# Nanobody variants against a Streptomyces PucR helix-turn-helix protein

The target was a PucR C-terminal helix-turn-helix domain-containing protein from Streptomyces.

Target sequence: MPHTTPPAPGGSSAPATLERLLSAVPADVRAVFSARTLRPLLPEHDRTGTLLHTLEVFLRHDASWSRTAAALRLHVNTVRYRIQRIEHLTGRDLTRLPHRLDLHAALLCRAGTAGGEA

Starting nanobody, numbered sequentially: QVQLVESGGGVVQPGRSLRLSCAASGFTGRYHLMGWYRQAPGKQRELVASIMLDDGSTNYADSVKGRFTISRDNSKNTMYLQMNSLKPEDTAVYYCAKKVPDVDSAKYYWGQGTQVTVSS

Predicted complex (target, then binder):
């Protein structure tokens, strides 16, 4: 895209993490992506925020049901049920890395928009 | 011993309907999510519809909303996909799947697939 003005070439802030890379995406694009991807888990559809929080912990613990259960102080069967619910509602398969990356990126985009907090 | 068997595929004209069935057998333990997937030539397998077995809630890919209906008969351990207003873009091998817990993850069981071809 030849008309795009590059940021300062070789800038000291060249993105080294997914979070930094995503911060270079326009805010409106990030907001649409996160809202669309996470919609059924957001407070408008899940007032407790339980599924969204469970997803965050699950991804932080490398998609391990047992470590997630320990971190949330829940029985592993409760975590299994919640993950299946998340998969059902989002249409994502959390056993697949590309789907986990989409959800993780959506969570990062949501956190980066701070003003989106309800 | 676990087995998923799809049936009901075929060749139909655009605008017509088909009903797919998925008979499950040999499964033990608790699991709450089943679904239909499809794979067109040269494309990745994609989710078409899913159903939570505990409350019967359903979800659909945008491309099939309003045209396809997933349902099940718990007494027969059978899941269905009613496909109405079929389009050539629906041509694919359709698979049913069940996720079953496995150690610290989940394992998919897949049927052999049933071909659906929509052509004039």
């Amino acid at each position: 895209m030849p008309h795009t003005t590059p940021p300062a070439p070789g800038g000291s802030s060249a993105p080294a993490t997914l979070e930094r890379l995503l911060s270079a995406v326009p805010a409106d694009v990030r907001a649409v992506f996160s809202a669309r991807t996470l919609r059924p888990l957001l407070p408008e559809h899940d007032r407790t925020g339980t599924l969204l929080h469970t997803l965050e912990v699950f991804l932080r613990h490398d998609a391990s049901w047992s470590r997630t259960a320990a971190a949330l102080r829940l029985h592993v069967n409760t975590v299994r049920y919640r993950i299946q619910r998340i998969e059902h509602l989002t249409g994502r398969d959390l056993t697949r890395l590309p789907h986990r990356l989409d959800l993780h990126a959506a969570l990062l985009c949501r956190a980066g928009t701070a003003g989106g907090e309800a | 011993q676990v087995q998923l068997v799809e049936s009901g595929g075929g060749v139909v004209q655009p605008g017509r309907s088909l009903r797919l069935s998925c008979a499950a057998s040999g499964f033990t333990g608790r699991y709450h999510l089943m679904g239909w997937y499809r794979q067109a030539p040269g494309k990745q397998r994609e989710l078409v519809a899913s159903i939570m077995l505990d409350d019967g809630s359903t979800n659909y890919a945008d491309s099939v909303k309003g045209r396809f209906t997933i349902s099940r008969d718990n007494s027969k351990n059978t899941m269905y996909l009613q496909m109405n207003s079929l389009k050539p873009e629906d041509t694919a091998v359709y698979y049913c799947a069940k996720k079953v817990p496995d150690v610290d993850s989940a394992k998919y069981y897949w049927g052999q697939g049933t071909q659906v071809t929509v052509s004039s």

All structures and effects on binding described here came from computational prediction, not from laboratory measurement.

## T58S

The first design modeled T58S in CDR2, which appeared to enhance binding over the starting nanobody. Threonine and serine both only grazed target H88, so the contacts did not explain the gain. This design became the template, the best so far and the basis for further changes.

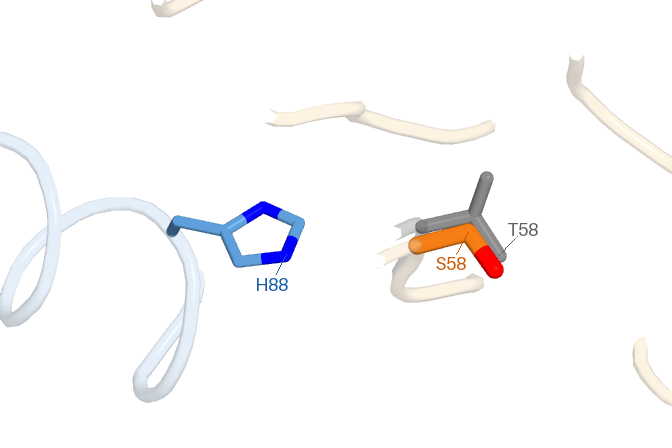
T58S beside target H88, with the old side chain gray, the new one orange and the target blue. Here and below, any dashes link polar atoms that lie close in one sampled model; the discussion ignores those that don't recur across predictions.

## Y31F

With Y31F in CDR1, predicted affinity was higher than the template's. Tyrosine had rested against target W65 and Q84, whereas phenylalanine, lacking the hydroxyl, held no persistent contact in this model. Binder K99 also stopped packing against target E87. These losses did not account for the improvement, and F31 was carried forward.

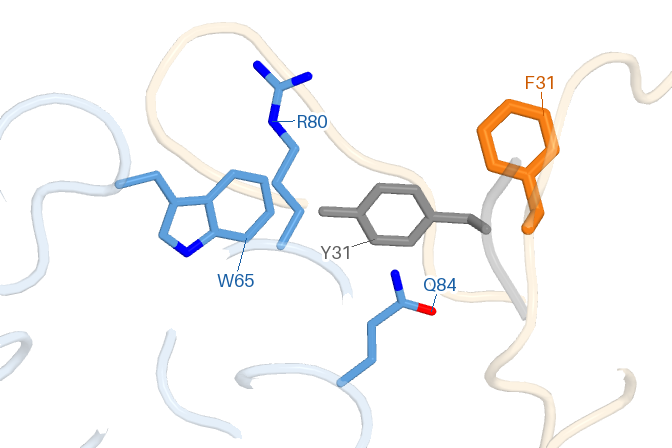
Y31F with target W65, R80 and Q84.

## K99A

K99A in CDR3 was predicted to make the nanobody a looser binder. Lysine had formed salt bridges with target E87 and D93, while alanine reached neither. Binder D104 gained packing against target W65 and binder Y108 a hydrogen bond to target E87, but these apparently could not replace a positive charge between acidic residues. K99 was retained.

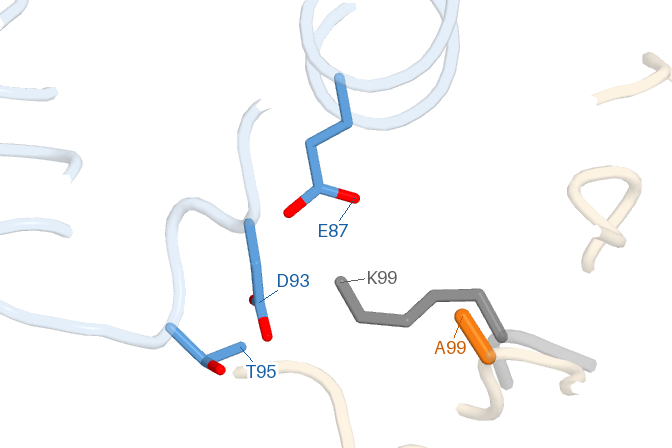
K99A with target E87, D93 and T95.

## V103G

The CDR3 mutant V103G showed enhanced binding in the model. Valine had made no lasting contact, and glycine only brushed target R80. A more flexible backbone may have helped the loop settle, although the contacts did not establish this. G103 joined S58 and F31 in the template.

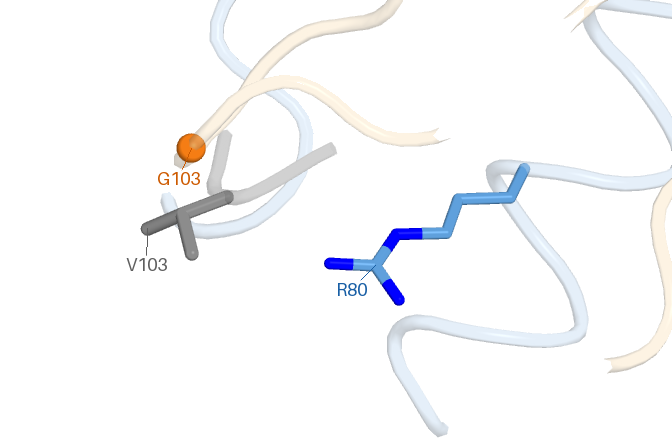
V103G beside target R80.

## M52L

The computed effect of M52L in CDR2 was greatly reduced target engagement. Methionine had lain against Y81, Q84, R85 and H88 on a target helix, and leucine kept all but Y81. Binder H32 also lost target Y81, and binder F31 lost the packing against target R80 and Q84 that it had by then acquired. New packing by binder N59, K99 and P101 did not compensate. Methionine's long, unbranched chain probably spanned this surface better, and it was kept.

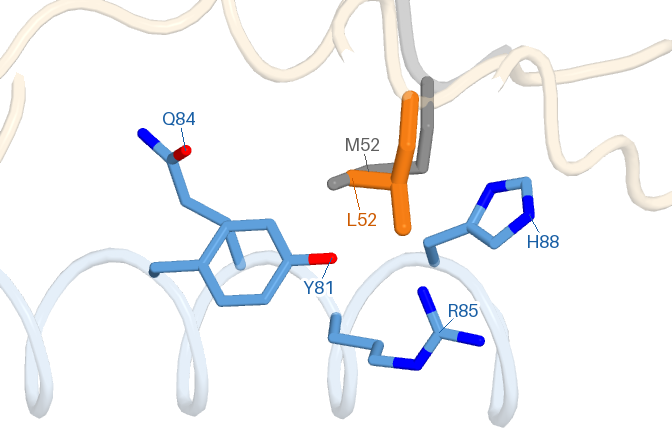
M52L with target Y81, Q84, R85 and H88.

## S105D

When S105D in CDR3 was modeled, it appeared to impair binding. Both side chains merely skimmed target W65 and T95, leaving the loss unexplained by contacts. An extra negative charge beside binder D104 may have been unfavorable. The template kept serine.

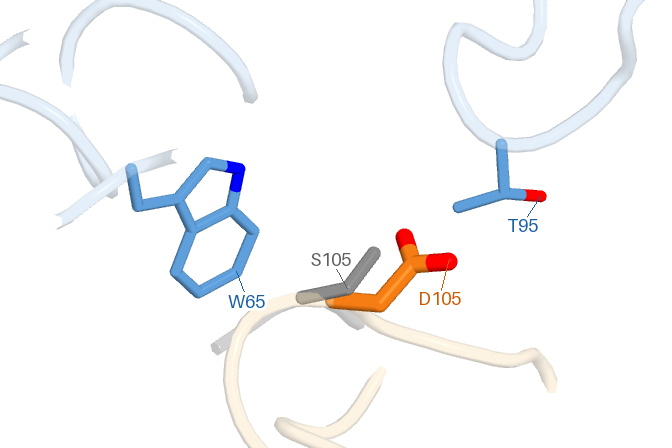
S105D near target W65 and T95.

## S57R

For S57R in CDR2, predicted affinity was far lower than the template's. Arginine preserved the backbone hydrogen bond to target H88 but lost the one made by serine's hydroxyl. It also placed a positive charge near target R85, whose salt bridge with binder D55 disappeared. Charge repulsion plausibly disrupted this polar cluster, and the change was dropped.

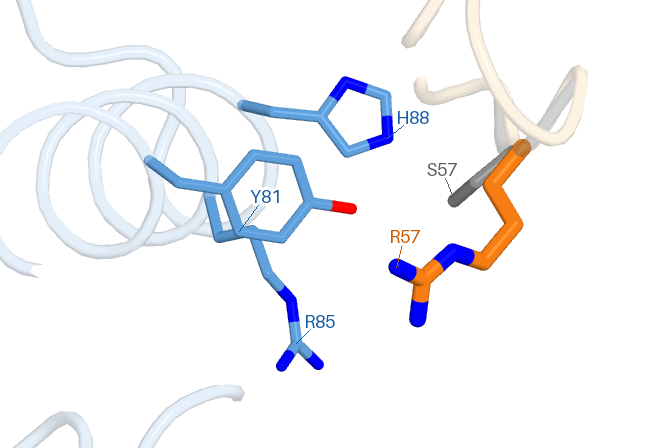
S57R with target Y81, R85 and H88.

## S50V

S50V in CDR2 was predicted to give a much looser binder. Serine had hydrogen-bonded to target H88, whereas valine could only press against it. Although binder S57 gained a hydrogen bond to target R85, the histidine seemed to need a polar partner here. S50 stayed.

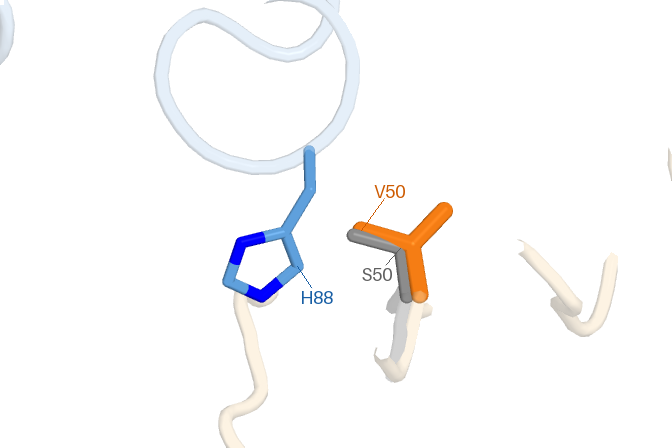
S50V beside target H88.

## N59P

In the CDR2 mutant N59P, computed binding was sharply diminished. Asparagine had hydrogen-bonded to the backbone of target H88 and L89, while proline, which has no donor, simply packed against H88. Binder F31 shifted from target R80 and Q84 to Y81, which binder H32 lost, and binder D55 and P101 gained contacts. The missing hydrogen bonds, perhaps compounded by proline's rigidity, offered a likely cause. The template was unchanged.

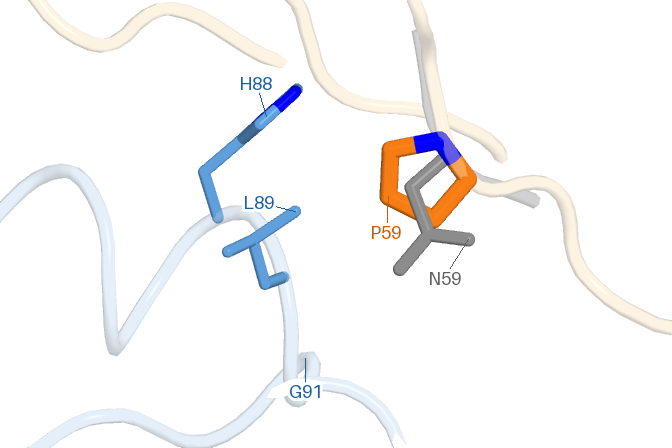
N59P with target H88, L89 and G91.

## S50A

S50A greatly reduced predicted engagement relative to the template. Alanine lost the hydrogen bond to target H88 and scarcely reached it, and binder framework residue L47 came away from target G91. Added contacts from binder S57 and D104 did not offset this. Since both alanine and valine fared badly, the missing hydroxyl probably mattered more than size, and serine was again retained.

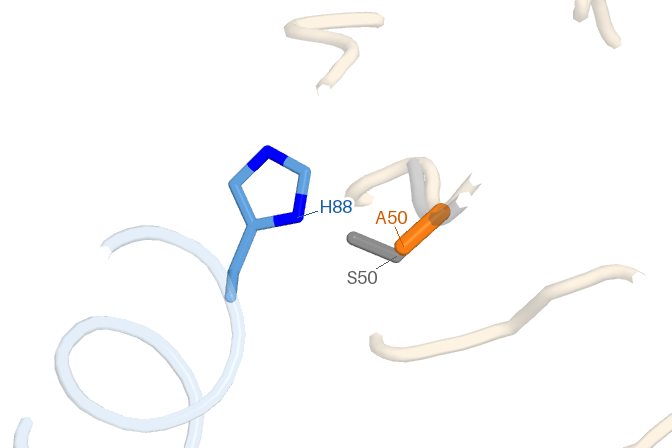
S50A beside target H88.

## D54M

As modeled, D54M in CDR2 appeared to impair binding severely. Methionine still lay against target Y81 but lacked aspartate's hydrogen bond to it. Binder H32 lost that tyrosine too, while binder F31 traded its packing against target R80 and Q84 for N77, Y81 and a backbone hydrogen bond to Q84. Aspartate may have anchored the tyrosine and thereby steadied CDR1, and it remained in the template.

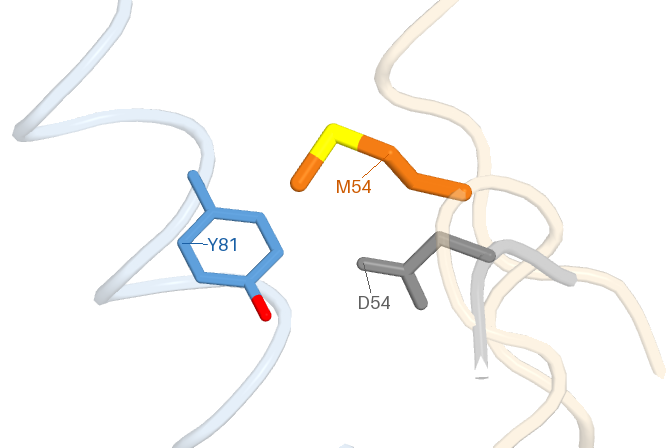
D54M beside target Y81.

## L33F

The CDR1 variant L33F had lower predicted affinity than the template. Phenylalanine kept leucine's backbone hydrogen bond to target Q84 and its packing against Q84 and H88, but lost target E87. Binder D104 gained contacts with target S64 and W65, yet the flat ring seemingly fitted the helix less well. Leucine was kept.

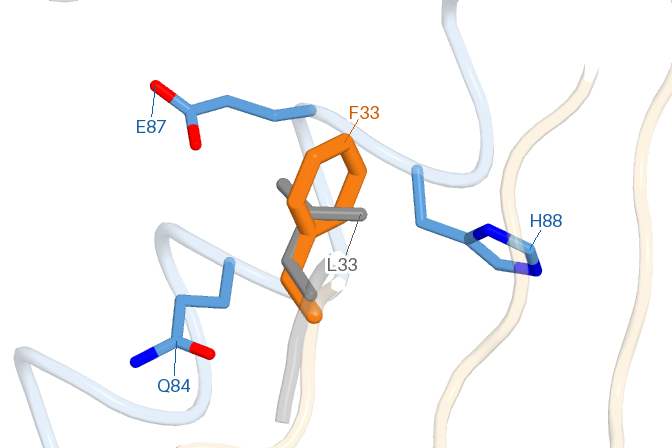
L33F with target Q84, E87 and H88.

## N59F

N59F made the nanobody a looser binder in the prediction. The ring spread across target H88, L89, T90 and G91, and binder S57 gained a hydrogen bond to target R85, but asparagine's bonds to the target backbone were gone. As with proline, packing seemed a poor substitute for them, though the penalty was smaller. The change was set aside.

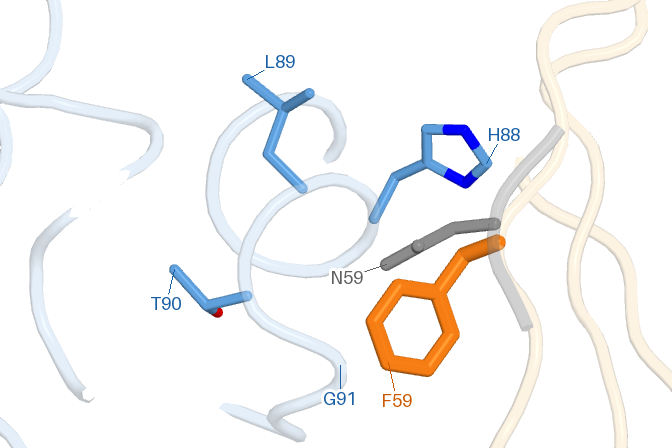
N59F with target H88, L89, T90 and G91.

## R30H

In the CDR1 mutant R30H, modeled binding was preserved. Arginine had only glancing contact with target N77 and Q84, and histidine with Q84 alone, suggesting a peripheral position. With no clear gain, the template kept R30.

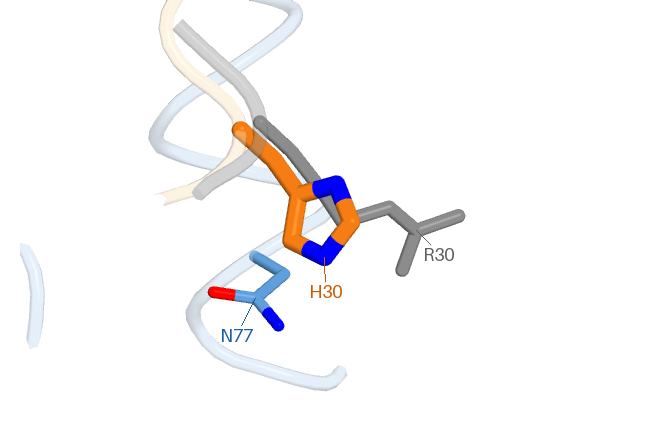
R30H near target N77.

## D104M

D104M in CDR3 left computed engagement comparable to the template's. Aspartate had hydrogen-bonded to target S64 and S66, whereas methionine lightly touched W65 and S66. Binder R30 gained contacts with target N77 and Q84. The lost bonds perhaps offered little advantage over bonds to water. The change was not adopted.

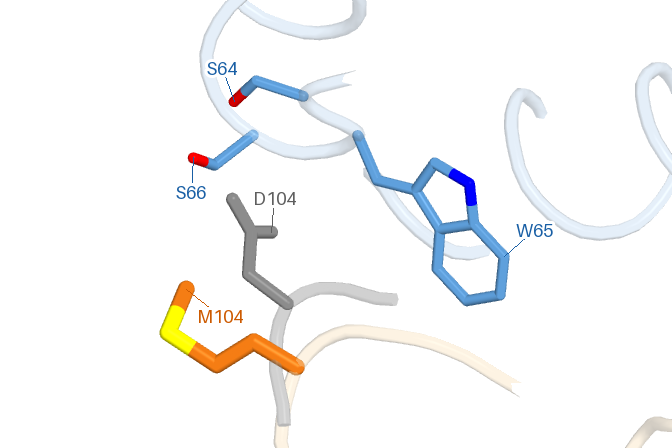
D104M with target S64, W65 and S66.

## D104V

Modeling D104V appeared to leave binding about the same. Valine gave up the bonds to target S64 and S66 and only grazed W65, this time without gains elsewhere. This strengthened the inference that aspartate contributed little despite its contacts, although it stayed in the template.

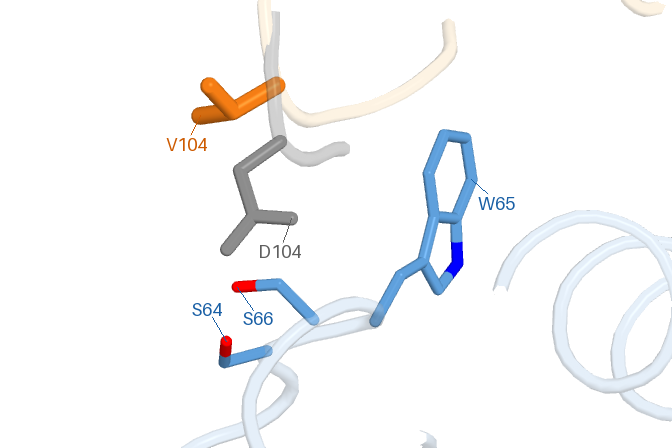
D104V with target S64, W65 and S66.

## M52T

With M52T, predicted affinity fell far below the template's. The nanobody could not be placed reliably on the target, so no new contacts could be assigned. Like leucine, threonine is branched and shorter than methionine, and it probably could not cover the target helix from Y81 to H88. M52 was retained.

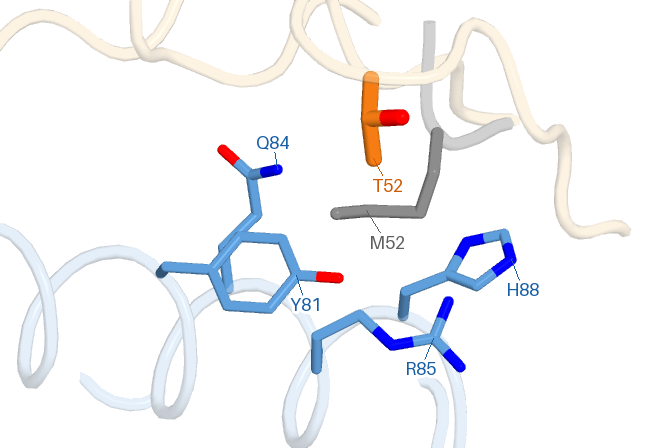
M52T with target Y81, Q84, R85 and H88.

## L33Y

L33Y was predicted to bind more loosely than the template. Like phenylalanine, tyrosine held on to target Q84 and H88 but lost E87, while binder D104 gained contacts with target S64 and W65. The shared result pointed to the aromatic ring's shape as the likely difficulty, and leucine stayed.

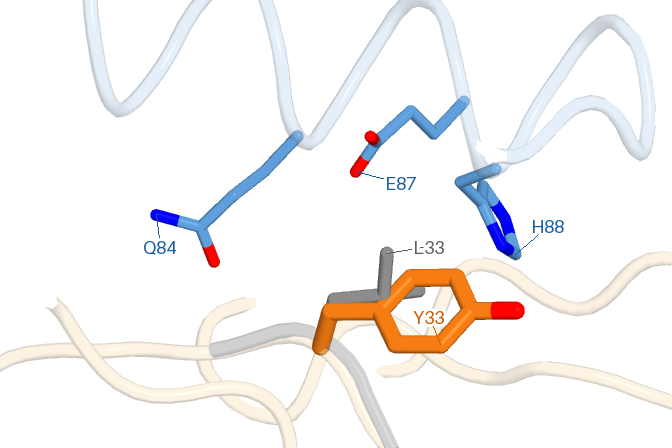
L33Y with target Q84, E87 and H88.

## T58S, Y31F and V103G together

The best design combined T58S, Y31F and V103G and was predicted to bind far better than the start. Each change trimmed a side chain, but none had a clear explanation in the contacts.

Final sequence: QVQLVESGGGVVQPGRSLRLSCAASGFTGRFHLMGWYRQAPGKQRELVASIMLDDGSSNYADSVKGRFTISRDNSKNTMYLQMNSLKPEDTAVYYCAKKVPDGDSAKYYWGQGTQVTVSS

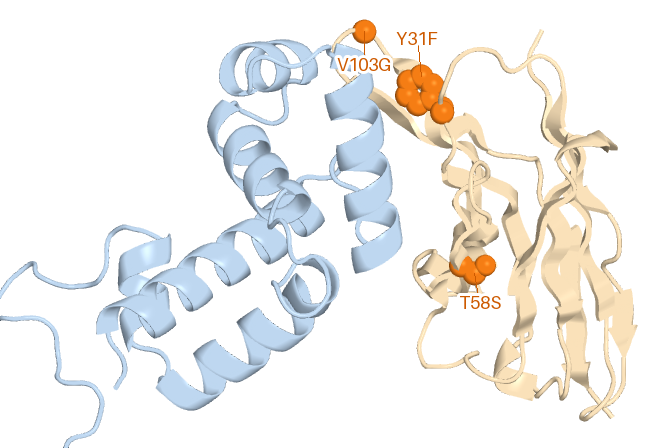
The final complex, with the target pale blue, the binder pale orange and the side chains changed by T58S, Y31F and V103G as orange spheres.

The predictions favored a binder that gripped the target helix from Y81 to H88 with well-fitted nonpolar side chains: a long, unbranched methionine at binder position 52 and leucine, in preference to an aromatic ring, at 33. Around these they favored specific polar partners. Binder S50 and S57 offered small hydroxyls to target H88, binder D54 hydrogen-bonded to target Y81, and binder N59 bonded to the target backbone at H88 and L89. Charges were complementary, with binder K99 meeting target E87 and D93, and binder D55, itself never varied, meeting target R85.

The changes to avoid, by these predictions, were replacing those polar partners with nonpolar groups, shortening binder M52, removing the charge of binder K99, bringing a positive charge near target R85 and placing aspartate at binder position 105. Binder positions 30 and 104 tolerated the changes tried, while the predicted gains lay in smaller side chains at 31, 58 and 103.